# An antibody Fv against a helix-turn-helix protein from Alysiella filiformis

Target sequence (residues cited without a prefix): MLKSHEIIKNLRLEKNWSQKDVAEKLNISVNGYSKMERGKSSINTERLNELAAIFDVSPHDLLPNDQNGNCLIIKGNNNNNQHSNFYHAPQDIVNEIEKLQLKIQYQEQLLQQQARELQNMQNLIDLLKQK

Starting Fv (chains H: and L:, each numbered sequentially): VH: EVQLVESGGGLVQPGGSLRLSCAASGFDVSEYIVHWVRQAPGKGLEWVGWISVEDDVTDYADSVKGRFTISADTSKNTAYLQMNSLRAEDTAVYYCARLFPDKAYWGQGTLVTVSS VL: DIQMTQSPSSLSASVGDRVTITCRASQDIRKWLAWYQQKPGKAPKLLIYSGTSLQSGVPSRFSGSGSGTDFTLTISSLQPEDFATYYCQQEYNRLWTFGQGTKVEIK

All structures and changes in binding described here were predicted, and none was measured.

## 1. H:D55T + H:F100Y + L:K31R

This variant ranked far lower than the starting design and gave no reliable pose. H:D55 in CDR-H2 had paired with R12, H:F100 in CDR-H3 had packed against W17, D21 and K25, and L:K31 in CDR-L1 had rested on D56. Threonine gave up a salt bridge and tyrosine added a hydroxyl to a packed ring, so either could have been costly.

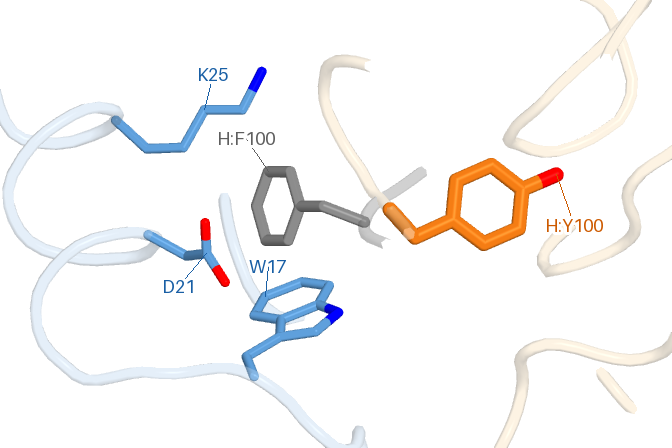
H:F100Y near W17, D21 and K25, overlaid on the earlier pose, with the old side chain gray, the new one orange and target residues blue. The close-ups each come from a single predicted structure, whose polar contacts are dashed; a bond that most other predictions lack is treated as absent in the text.

## 2. H:E31Q + L:R30K

The pair ranked lower, with an uncertain binding mode. H:E31 in CDR-H1 had formed a salt bridge with K20, which neutral glutamine could not reproduce. L:R30 in CDR-L1 had engaged both the carboxylate and the backbone of D56, a double role probably harder for lysine.

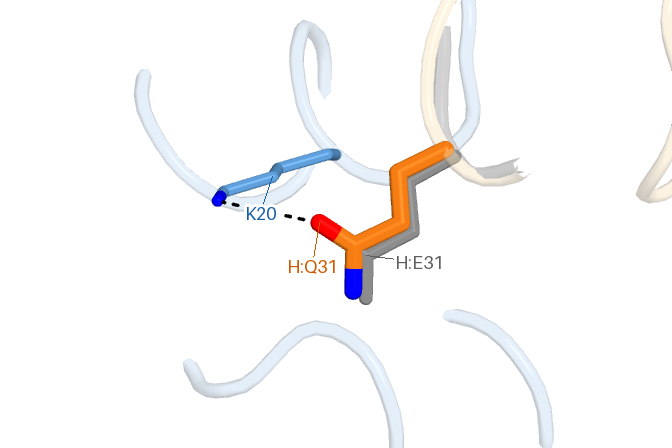
H:E31Q beside K20.

## 3. H:R98L + L:R94N

These replacements ranked far lower and left the complex poorly defined. L:R94 in CDR-L3 had held E14 through a salt bridge and a main-chain hydrogen bond while lying against N16. Asparagine lacked its reach and charge. H:R98 had no persistent target contact, although it may have supported CDR-H3.

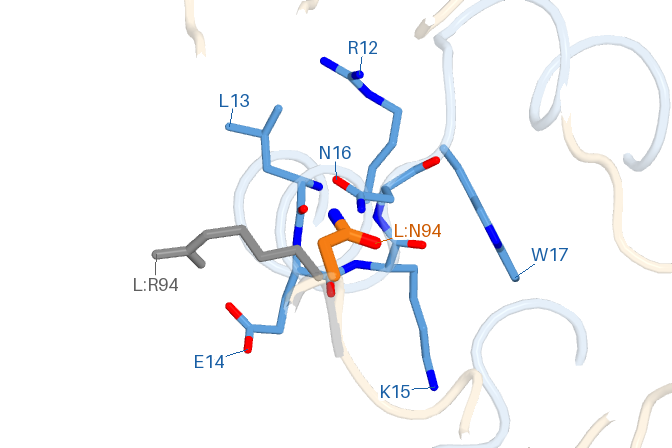
L:R94N near the stretch from R12 to W17, overlaid on the earlier pose.

## 4. L:Y92R + L:N93P + L:R94K

Rewriting this part of CDR-L3 ranked far lower, and no dependable pose emerged. The backbones of L:Y92 and L:R94 had hydrogen-bonded to the target across E14, K15 and N16, while L:N93 packed on E14. Such bonds depend on loop shape, which proline may have distorted.

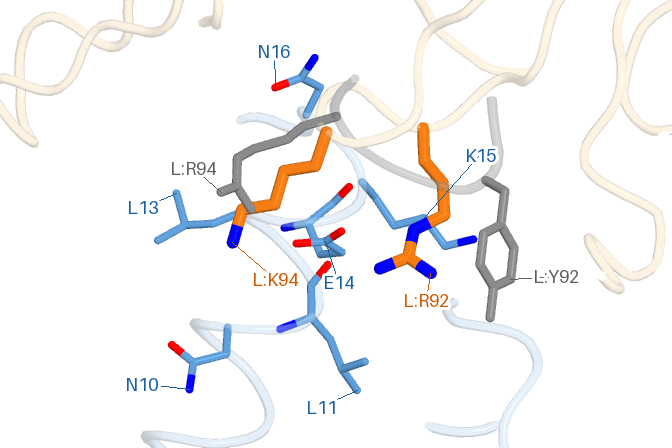
L:R94K and L:Y92R near E14, K15 and N16, overlaid on the earlier pose.

## 5. H:Y32R + L:W96Y

The variant ranked higher and became the incumbent. H:Y32 had packed on K20 and D21, whereas arginine formed salt bridges with D21 and E24 despite the nearby positive charge of K20. In CDR-L3, L:Y96 kept the tryptophan's packing on N16 and added a hydrogen bond to the K15 backbone. Either gain might have offset the loss of the H:H35 contact and the H:W50 hydrogen bond with N16.

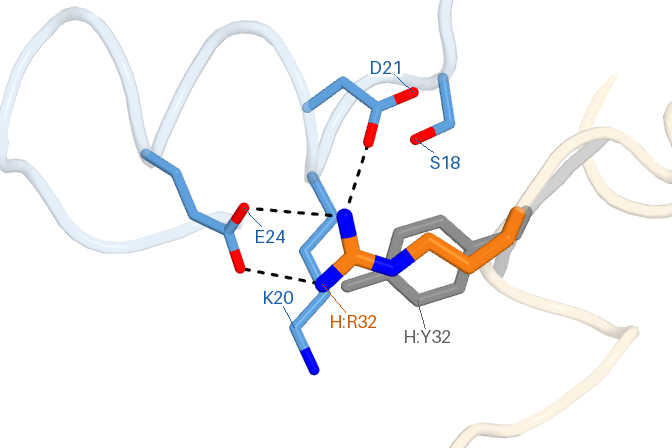
H:Y32R among S18, K20, D21 and E24.

## 6. H:F100Y + L:N93D + L:R94K

This combination ranked far lower than the new incumbent and could not be placed reliably. L:N93 had only grazed E14, but aspartate would have put a like charge near it. Lysine may have fitted against N16 less well than L:R94, and the H:F100 ring against W17 was altered too.

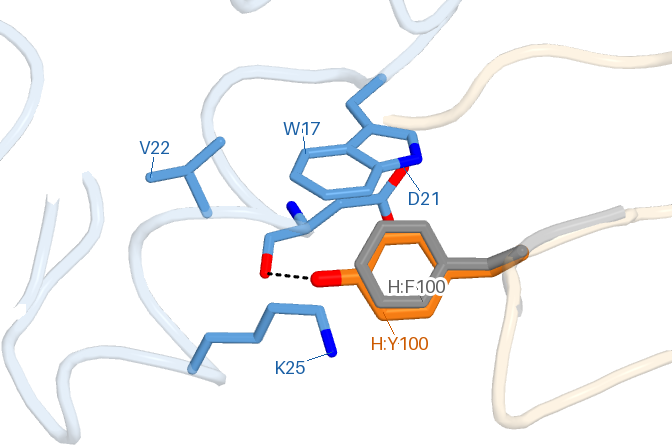
H:F100Y with W17, D21, V22 and K25.

## 7. H:D55L + L:Y92F

A far lower ranking followed, without a trustworthy pose. Leucine might have preserved the packing of H:D55 on L13, but not its salt bridge to R12. Since L:Y92 had bonded to K15 through its backbone, which phenylalanine shares, the lost charge seemed the likelier cause.

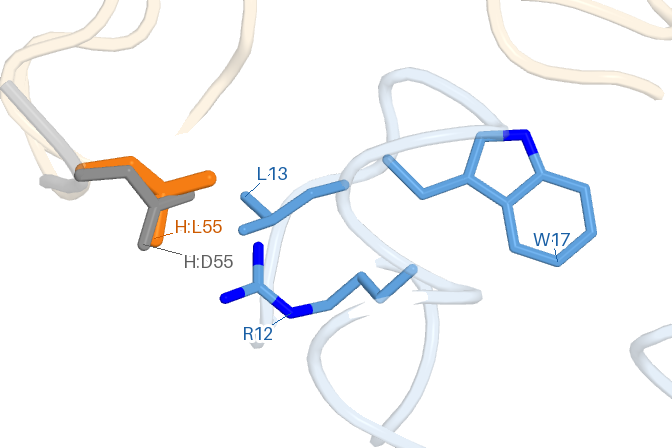
H:D55L near R12, L13 and W17, overlaid on the earlier pose.

## 8. H:E31Q + L:R30K + L:W32V

Together these ranked far lower, and the pose was unresolved. Besides repeating the replacements of variant 2, they removed the CDR-L1 indole that had spanned K15, W17, F55 and D56. Valine was probably too small to cover that surface.

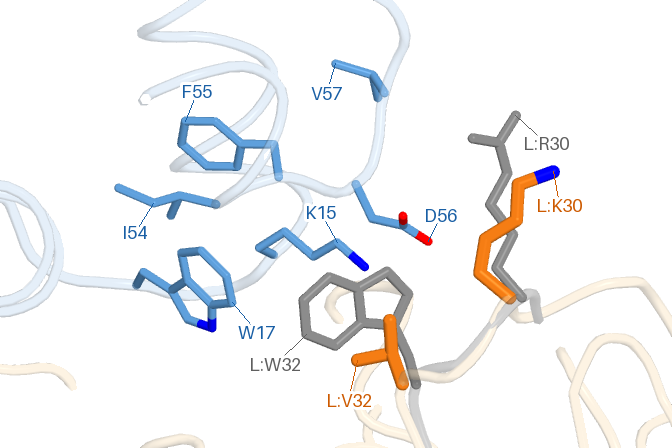
L:W32V and L:R30K near K15, W17, F55 and D56, overlaid on the earlier pose.

## 9. H:F100V + L:W32A + L:Y92I

The triple replacement ranked far lower and yielded no credible complex. H:F100 and L:W32 had both packed against W17, so shrinking them together presumably stripped away much of the nonpolar contact. Branched isoleucine may also have shifted the L:Y92 backbone that bonded to K15.

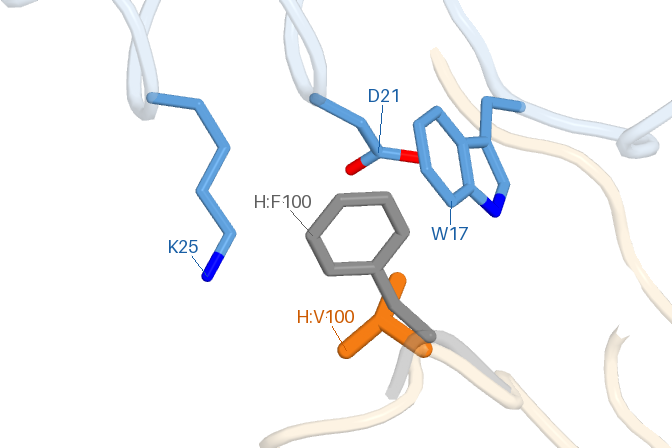
H:F100V near W17, D21 and K25, overlaid on the earlier pose.

## 10. H:I33L + H:D102L + L:Y96R

This set ranked far lower, with its orientation on the target in doubt. Leucine reshaped the H:I33 surface against N16 and W17, and in CDR-H3 it removed the charge that paired H:D102 with K25. Arginine put a positive charge where L:Y96 had bonded to the K15 backbone. Their effects could not be separated.

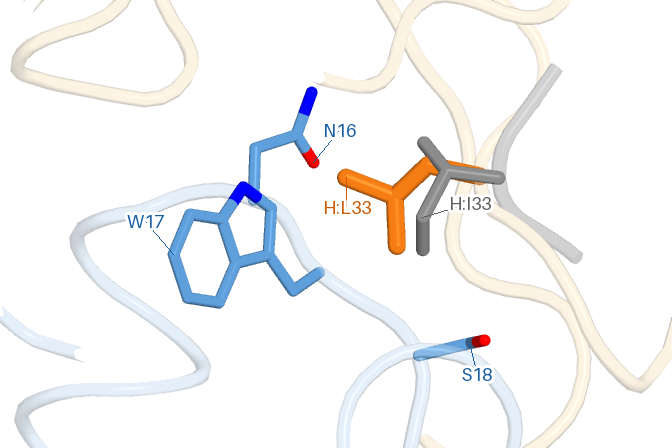
H:I33L near N16, W17 and S18, overlaid on the earlier pose.

## 11. H:F100Y + L:R30M + L:Y96F

Here the variant ranked lower, though it retained a pose. H:Y100 touched only D21, losing the phenylalanine's packing on W17 and K25, and H:K103 lost its salt bridge to E24. L:M30 and L:F96 still packed on D56 and N16, respectively, but the hydrogen bonds to the D56 and K15 backbones were gone. New packing of L:R94 on E14 apparently did not compensate.

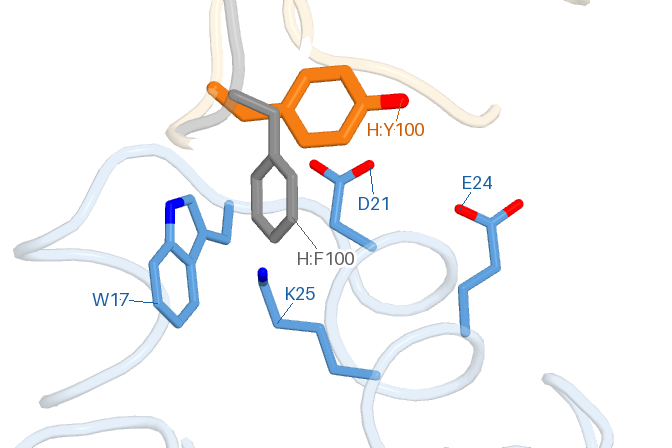
H:F100Y with W17, D21, E24 and K25.

## 12. H:R32S + L:Y96F

The two replacements ranked far lower and produced no convincing pose. Serine could not form the salt bridges of H:R32 with D21 and E24, and offered little to pack on K20. Phenylalanine lacked the hydroxyl that reached the K15 backbone. Both gains of variant 5 were thus removed at once.

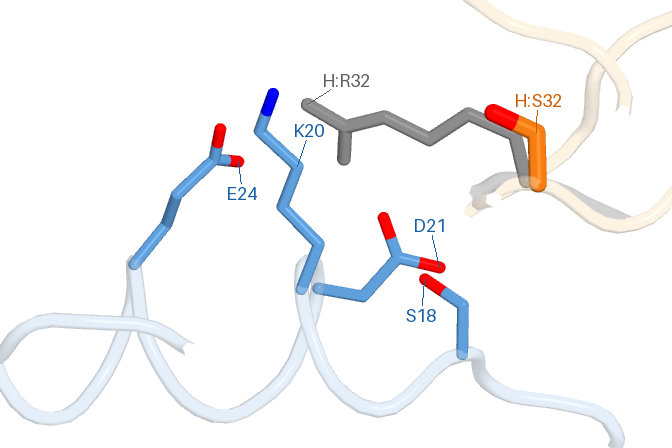
H:R32S near S18, K20, D21 and E24, overlaid on the earlier pose.

## 13. H:R32Y + H:E54D

Far lower was the ranking for this pair, whose placement was unreliable. Restoring tyrosine gave up the salt bridges to D21 and E24. In CDR-H2, H:E54 had reached both R12 and the Q19 backbone, and aspartate, one methylene shorter, may have been unable to bridge them.

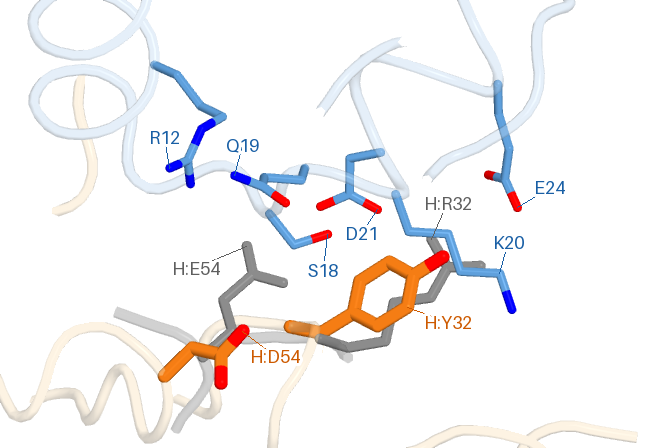
H:R32Y and H:E54D near R12, Q19, K20, D21 and E24, overlaid on the earlier pose.

## 14. H:D28S + H:R32Y + H:W50G

These three ranked higher and were carried forward as the incumbent. H:Y32 traded the arginine's salt bridges for packing on K20 and D21 and a hydrogen bond to E24, without a like charge beside K20. Its acceptance here cast suspicion on H:E54D in variant 13.

Glycine removed the H:W50 packing on N16, while the L:R94 backbone regained a hydrogen bond to that residue, perhaps because there was more room. Neither H:D28 nor H:S28 made a lasting target contact.

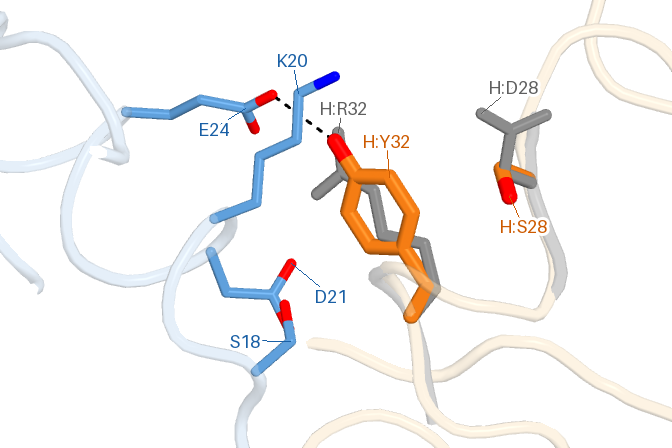
H:R32Y and H:D28S with S18, K20, D21 and E24.

## 15. H:E31L + H:F100Y

Against that incumbent the variant ranked far lower, with no well-defined pose. Leucine could have kept the H:E31 backbone bond to S18, but not its salt bridge to K20. Tyrosine may again have disturbed the H:F100 packing on W17 and K25.

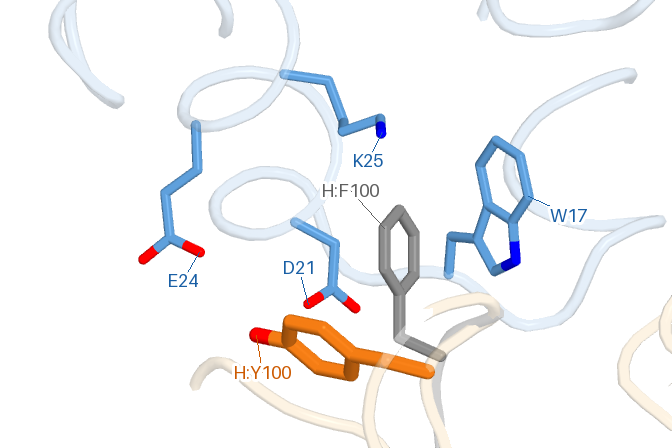
H:F100Y near W17, D21, E24 and K25, overlaid on the earlier pose.

## 16. L:W32Q + L:Y92W

This light-chain pair ranked lower. L:Q32 hydrogen-bonded to K15 and the F55 backbone, but kept only D56 of the indole's packing partners. L:W92 preserved the backbone bond to K15. Elsewhere L:K31 left D56, while the gains included a salt bridge from L:R30 to D61. The new polar contacts seemed a poor exchange for broad aromatic packing.

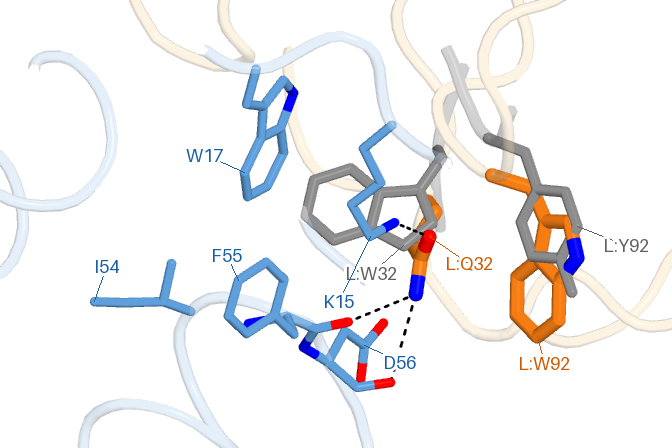
L:W32Q and L:Y92W with K15, W17, I54, F55 and D56.

## 17. H:I33N + H:H35G

The variant ranked higher and replaced the incumbent. In CDR-H1, H:I33 had packed on N16 and W17, whereas asparagine hydrogen-bonded to both the side chain and the backbone of N16. Glycine removed the H:H35 contact with N16, and the L:R94 backbone bond to it was also lost. A matched amide with space around it plausibly suited this polar loop residue better than bulk did.

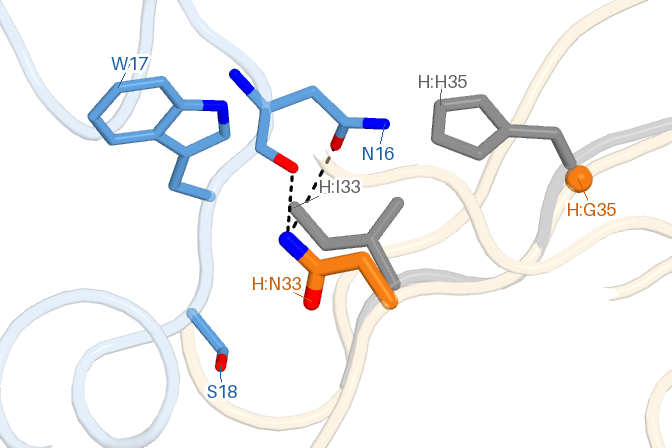
H:I33N and H:H35G near N16, W17 and S18, with the old binder overlaid on the new pose.

## The final design and what the target favors

Variant 17 was the best overall, ranking far higher than the start with a confidently predicted interface. It carried H:D28S + H:I33N + H:H35G + H:W50G + L:W96Y.

Final Fv: VH: EVQLVESGGGLVQPGGSLRLSCAASGFSVSEYNVGWVRQAPGKGLEWVGGISVEDDVTDYADSVKGRFTISADTSKNTAYLQMNSLRAEDTAVYYCARLFPDKAYWGQGTLVTVSS VL: DIQMTQSPSSLSASVGDRVTITCRASQDIRKWLAWYQQKPGKAPKLLIYSGTSLQSGVPSRFSGSGSGTDFTLTISSLQPEDFATYYCQQEYNRLYTFGQGTKVEIK

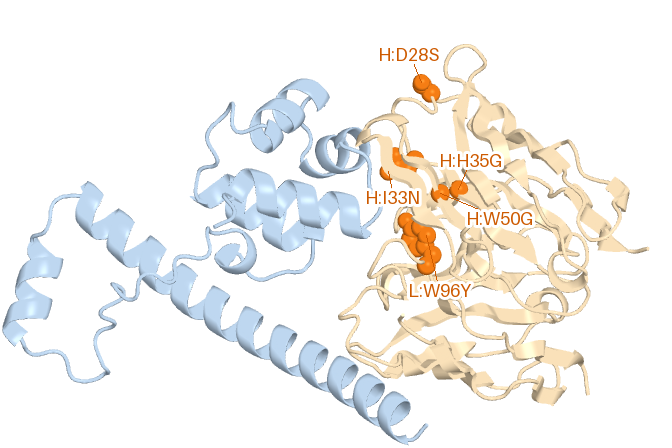
The final complex, with the target pale blue, the binder pale orange and side chains that differ from the start as orange spheres.

Because replacements always came in groups, the preferences of single positions remained inferences. Every step upward reduced bulk around N16. The predictions favored hydrogen-bonding partners for this loop and the helix end before it: H:N33 and L:R94 for N16, and L:Y96 for the K15 backbone, with glycines at H:35 and H:50.

Around W17 they favored large nonpolar surfaces, from H:F100 and L:W32 alongside H:P101. On the surrounding helices they favored complementary charges: H:E54 and H:D55 for R12, H:E31 for K20, H:D102 for K25 and H:K103 for E24. Either tyrosine or arginine at H:32 could engage D21 and E24.

The predictions argued against neutralizing those acidic residues, shortening H:E54, shrinking the aromatics on W17 or replacing L:R94. Even modest changes deserved caution, since every variant containing H:F100Y or L:Y96F ranked lower.